Researcher: The target is a DUF2635 domain-containing protein: MFVKPAAGMKIRDPDMKDFLPDEGRDVPDDHLYWVKRLSDKDVELAERPEPKEASPQTEVEVRDQDHAETSAVDDTSTHREGSA

The starting design is a 93-residue minibinder: SLNYYFYNLAERMLKARNIKYEVEEDDGDIMLEGISKDGIKVGMMRNASRPNDWSFLLVSKKMMIFQYADLKSPNDAVRMLMKLYDKYKKKLQ

Folding the sequences together gives this model.
């Protein structure tokens, strides 16, 4: 998934040993650190600055205790998703 | 900080489930990450800025489960992680 820091945030990248650039970076969507940064709104999903390629959808989040199921989709939908 | 009670509890509970794991603590931030023999990834973490706000992740080839809970100690977090693992193991396999 491609994420960037939320406004005014400095976000460490523990793999690269630096700070997440303001324009964003591709990070694992199945790693606890990044899932937590996204859930806490310390980072946000962003568009890649590459005009040749459509960005894949990469958001997975499960709420506390009531419903802990998430569809981990393996590129089930290659169709455009314009909901929102 | 984590103490030997935490490490003993984590070792006992994760070993009982055949989960190999590592623990990282840095400046009050805590992360535990493990993988079961069946390939289920488990993890828990908190940031020092919100020491009772624990996040949990369970991942397999089939699905991903993310939850959070307010817990007063890292020991309670290990117990919660194992409860979540036991609850969702069959779905994750």
């Amino acid at each position: 998934m491609f994420v960037k820091p939320a406004a005014g945030m400095k976000i460490r990248d523990p793999d690269m040993k630096d700070f997440l650039p303001d324009e964003g970076r591709d990070v694992p969507d199945d790693h606890l650190y990044w899932v937590k940064r996204l859930s806490d709104k310390d980072v946000e999903l962003a568009e890649r600055p590459e005009p040749k390629e459509a960005s894949p959808q990469t958001e997975v989040e499960v709420r506390d205790q009531d419903h802990a199921e998430t569809s981990a989709v393996d590129d089930t939908s290659t169709h455009r998703e314009g909901s929102a | 900080s984590l103490n030997y009670y935490f490490y003993n509890l984590a070792e006992r509970m994760l070993k009982a489930r055949n989960i190999k794991y590592e623990v990282e603590e840095d400046d009050g931030d805590i992360m535990l990450e493990g993988i079961s023999k069946d390939g289920i990834k488990v993890g828990m973490m908190r940031n020092a800025s919100r020491p009772n706000d624990w996040s949990f992740l369970l991942v397999s080839k089939k699905m991903m489960i993310f939850q959070y809970a307010d817990l007063k100690s890292p020991n309670d977090a290990v117990r919660m992680l194992m409860k979540l693992y036991d609850k969702y193991k069959k779905k994750l396999q």

What is the site like?

Modeller: Its helical part presents target Leu32, Tyr33 and Val35, then Lys36, Arg37, Ser39 and Asp40. Flanking loops add Asp29, Asp30, His31 and Asp42. All structures and effects here are computed predictions, plausible but untested by experiment.

Researcher: Take N47D, in a binder loop. What does Asn47 touch, and what happens?

Modeller: The starting design has no reliable pose to read contacts from. The mutation is predicted to improve binding greatly, making this variant the parent. Asp47 forms a salt bridge with target Arg37, which apparently outweighs repulsion from target Asp40 and Asp42.

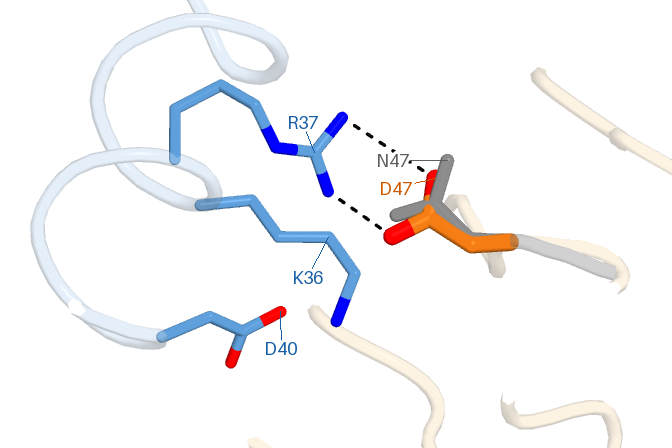
N47D near target Lys36, Arg37 and Asp40, with the old side chain gray, the new one orange and target residues blue. Only one of the repeated predictions is pictured each time, with dashes for its possible hydrogen bonds; the text counts only contacts that most of the models share.

Researcher: What about S55W? Ser55, on binder strand 4, hydrogen-bonds to target Lys36 and packs against it.

Modeller: It is predicted to impair binding severely. Tryptophan still touches Lys36, but the hydrogen bond goes, the pose shifts and binder Asp53 loses its salt bridge to that lysine. The position probably suits a small polar side chain.

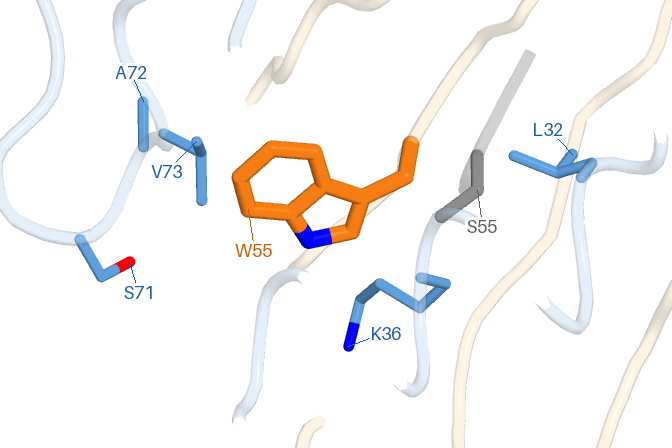
S55W with target Leu32 and Lys36.

Researcher: On strand 5, binder Phe66 rests against target Val35 and Ser39, while Ala69 makes no lasting contact. How do F66L and A69G fare together?

Modeller: The prediction is much weaker binding. In an altered pose, Leu66 keeps only Val35. Reduced packing could be responsible, as could glycine loosening the strand.

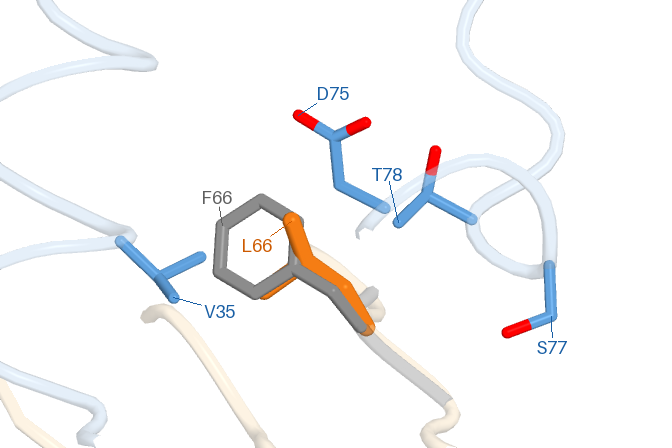
F66L with target Val35.

Researcher: And M45F with Y68W? Met45, on binder strand 3, packs against target Leu32, Tyr33 and Lys36; binder Tyr68 has no regular partner.

Modeller: This pair is predicted to impair binding. Phe45 meets the same three residues in a shifted pose, and Trp68 stays unengaged. A rigid ring may fit less well than flexible methionine, though neither mutation is isolated.

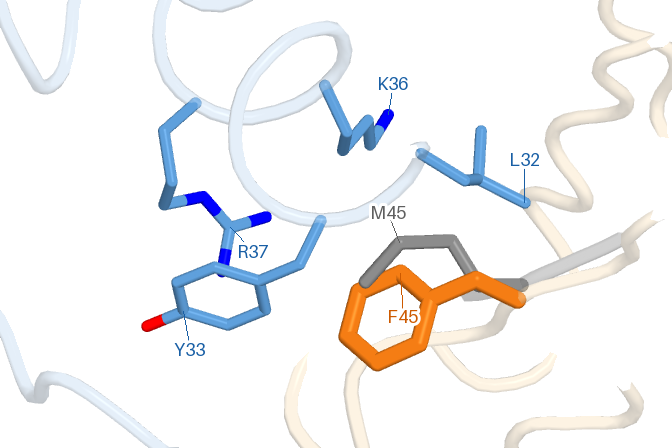
M45F among target Leu32, Tyr33, Lys36 and Arg37.

Researcher: D47Q replaces the partner of target Arg37, and comes with L84Y at a noncontacting position on binder helix 2. What follows?

Modeller: A large loss in predicted binding. The binder moves, and Gln47 offers Arg37 a hydrogen bond in place of the salt bridge. Since neutral asparagine also does poorly here, the charge probably matters.

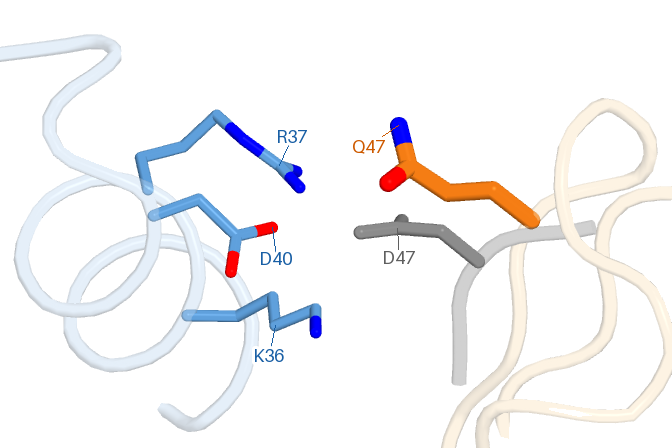
D47Q beside target Lys36, Arg37 and Asp40.

Researcher: Consider M45S, S55Q and Y68K, which change two binder residues touching target Lys36, plus the unengaged Tyr68.

Modeller: Together they are predicted to impair binding greatly, and no dependable pose remains. Serine may be too small to replace methionine's packing, and glutamine too long for position 55.

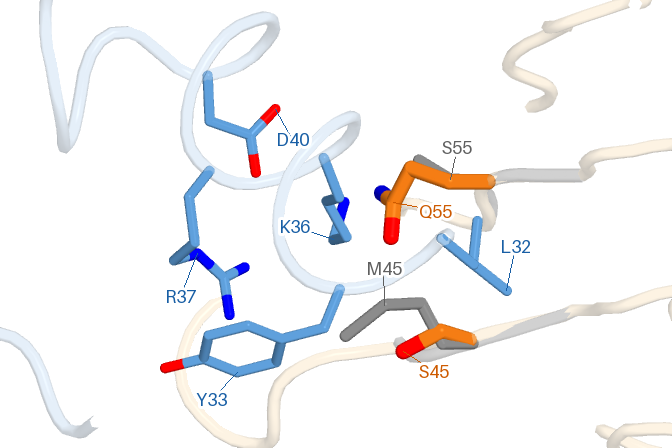
M45S and S55Q overlaid on the parent's pose, near target Leu32, Tyr33 and Lys36.

Researcher: What does M45I do alone, where methionine meets target Leu32, Tyr33 and Lys36?

Modeller: It is predicted to impair binding. Isoleucine keeps all three partners, but the pose changes. Methionine's unbranched chain seemingly supplies a shape that hydrophobicity alone cannot replace.

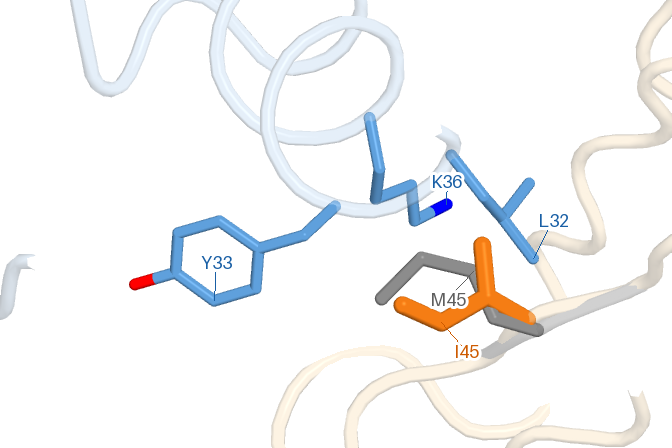
M45I against target Leu32, Tyr33 and Lys36.

Researcher: How about M31H, S55T and Y88E? Binder Met31 leans on target Tyr33, Ser55 bonds to target Lys36, and Tyr88 grazes target His79.

Modeller: Predicted binding falls sharply. Thr55 keeps the hydrogen bond and adds target Leu32, but His31 only brushes that leucine and Glu88 has no stable contact. The shifted binder also loses its Asp53 salt bridge to target Lys36, which may contribute.

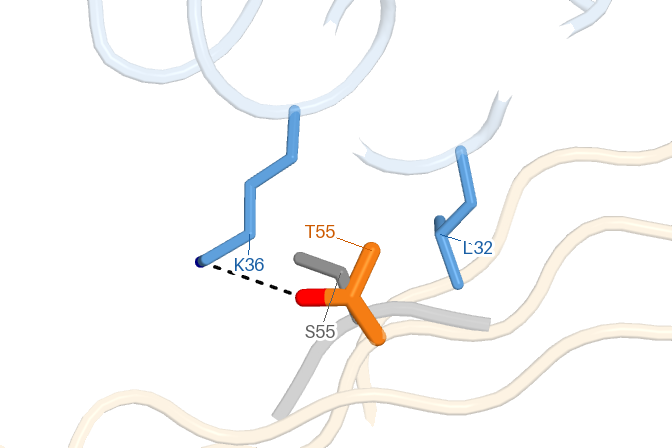
S55T with target Leu32 and Lys36.

Researcher: Binder Asp53 has that salt bridge and a backbone hydrogen bond to target Lys36, and lies near target Asp40. Binder Gln67 skims target His79, and Tyr68 has no steady contact. What of D53K, Q67I and Y68T?

Modeller: This variant is predicted to improve binding and becomes the parent. In an adjusted pose, Lys53 keeps the backbone bond while packing against Asp40 and forming a salt bridge with it. Ile67 is unengaged, and Thr68 just reaches target Ser39. Turning repulsion into attraction is a plausible explanation, but the gain belongs to the set.

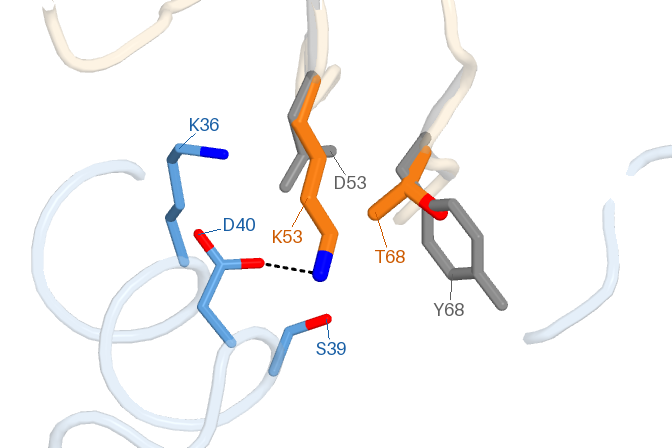
D53K and Y68T near target Lys36, Ser39 and Asp40.

Researcher: In this parent, neither Ile67 nor Tyr88 holds a target contact. What do I67Q and Y88H do?

Modeller: They are predicted to improve binding, and both are carried forward. Neither the restored Gln67 nor His88 engages the target steadily, so the contacts leave the gain unexplained.

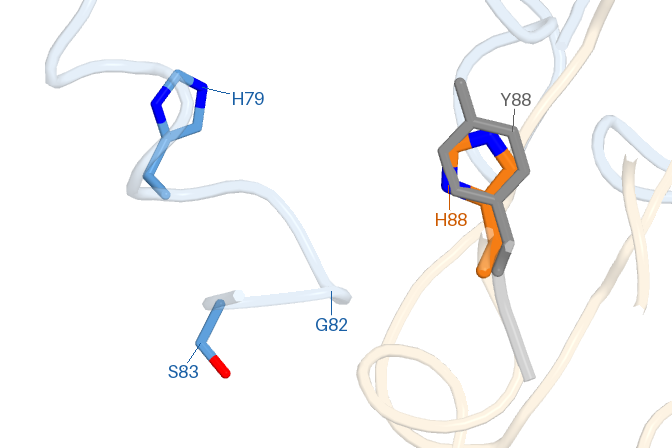
Y88H with target His79, Gly82 and Ser83.

Researcher: Now D47E, K53R and L57N. Binder Asp47 and Lys53 pair with target Arg37 and Asp40, and Leu57 packs against target His31 and Leu32.

Modeller: The combination is predicted to impair binding heavily. Glu47 retains its salt bridge, but Arg53 disengages, and Asn57 keeps Leu32 while trading His31 for a hydrogen bond to target Asp30's backbone. As the pose moves, binder Arg50 also loses its bridge to target Asp42. Poorer pairing with the acidic patch is a likely cost.

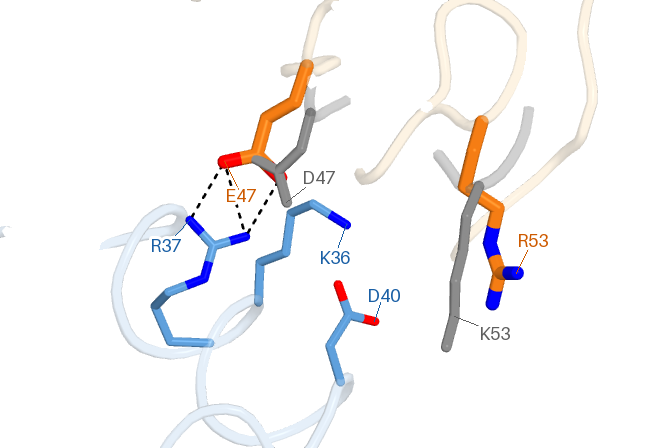
D47E and K53R near target Lys36, Arg37 and Asp40.

Researcher: And K53I with F56M? Binder Lys53 contacts target Lys36 and Asp40, whereas Phe56 hardly reaches target Leu32.

Modeller: Weaker binding is predicted. Met56 is just as peripheral, and Ile53 keeps only the backbone bond to Lys36. The missing salt bridge to Asp40 is the likeliest cause.

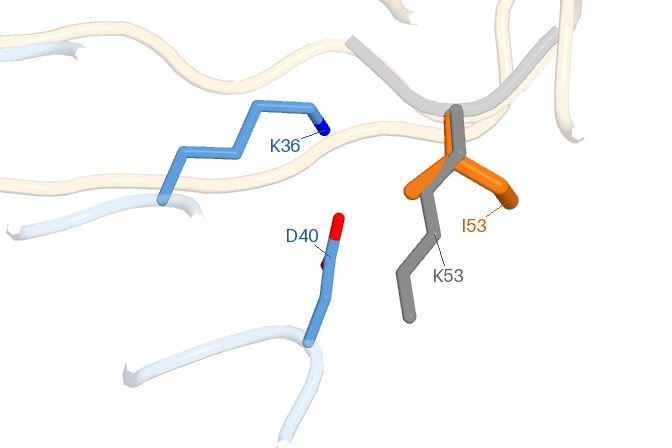
K53I beside target Lys36 and Asp40.

Researcher: What if D47E comes with F66Y, changing the binder residues that meet target Arg37 and target Val35 and Ser39, respectively?

Modeller: That is predicted to impair binding. Glu47 keeps the salt bridge and Tyr66 adds target Leu32 and Lys36, but the pose shifts and binder Arg50 lets go of target Asp40. Both glutamate variants disturb Arg50, hinting that the longer acid fits this loop less well.

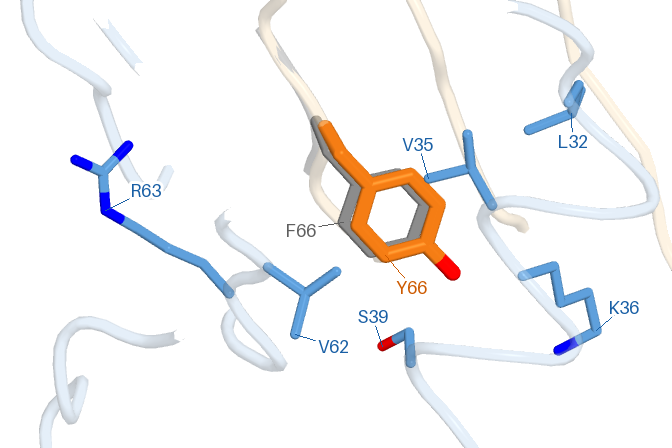
F66Y among target Leu32, Val35, Lys36 and Ser39.

Researcher: What about F56W alone, where phenylalanine only grazes target Leu32?

Modeller: Predicted binding is essentially unchanged, and the parent stays. Tryptophan makes the same glancing contact, so this side chain probably contributes little to the interface.

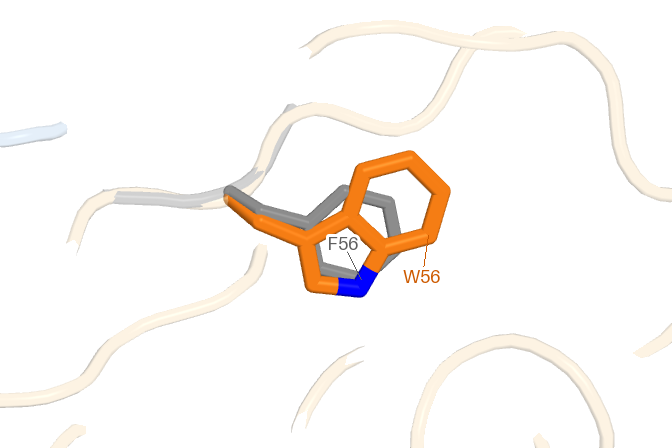
F56W, with no target residue close enough to be drawn.

Researcher: Take D38S, M45Y and K91E. Binder Asp38, in a loop, and Lys91, on helix 2, lack stable contacts; Met45 sits against target Leu32, Tyr33 and Lys36.

Modeller: These are predicted to impair binding drastically, leaving no trustworthy pose. Tyrosine may fit poorly at position 45, though the two charge changes could also matter.

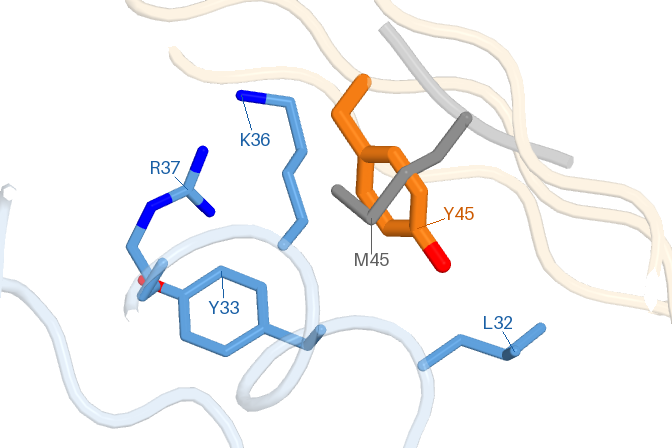
M45Y with target Leu32, Tyr33, Lys36 and Arg37.

Researcher: And M31W, M45W and V59R? Met45 has those same partners, while binder Met31 and Val59 lightly touch target Tyr33 and Asp30, respectively.

Modeller: Binding is predicted to suffer greatly, and the binder cannot be placed with confidence. Crowding at position 45 would agree with the other aromatic replacements there, but all three mutations add bulk.

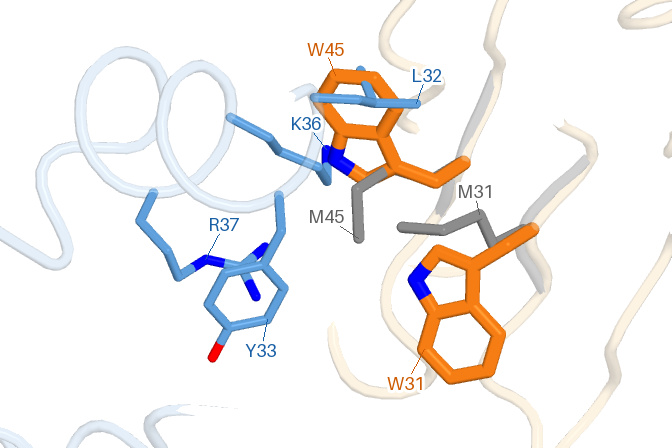
M45W and M31W overlaid on the parent's pose, near target Leu32, Tyr33 and Lys36.

Researcher: Which design is best overall?

Modeller: The variant carrying N47D, D53K, Y68T and Y88H, predicted to bind far better than the start: SLNYYFYNLAERMLKARNIKYEVEEDDGDIMLEGISKDGIKVGMMRDASRPNKWSFLLVSKKMMIFQTADLKSPNDAVRMLMKLYDKHKKKLQ

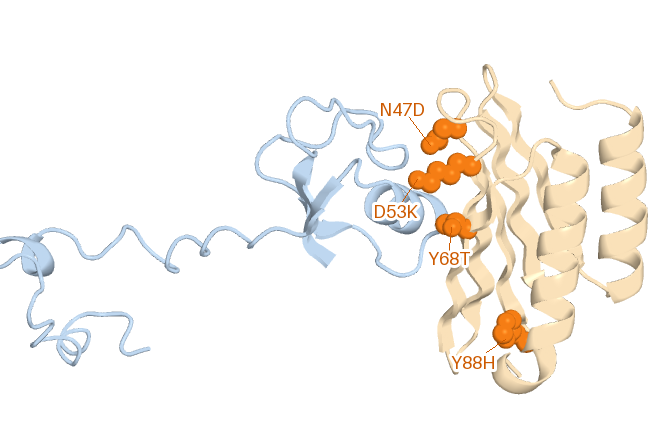
The final complex, with the target pale blue, the binder pale orange and side chains that differ from the start as orange spheres.

Researcher: So what does this target want from a binder?

Modeller: The predictions favor matched charges beside closely fitted hydrophobic packing. For charge, that means a short acid at binder position 47 facing target Arg37, Lys53 facing target Asp40, and Arg50 bridging target Asp40 and Asp42. A small hydroxyl side chain, binder Ser55, hydrogen-bonds to target Lys36.

For packing, they favor flexible Met45 against target Leu32, Tyr33 and Lys36. Binder Leu57 covers target His31 and Leu32, Phe66 covers target Val35 and Ser39, and Met64 rests on target Asp30, although Met64 and Arg50 are never varied.

The clearest things to avoid are a neutral amide at 47, a branched replacement at 45 and a bulky ring at 55. Combined mutations also argue, less directly, against glutamate at 47, aromatics or serine at 45, and replacing Lys53 or Phe66.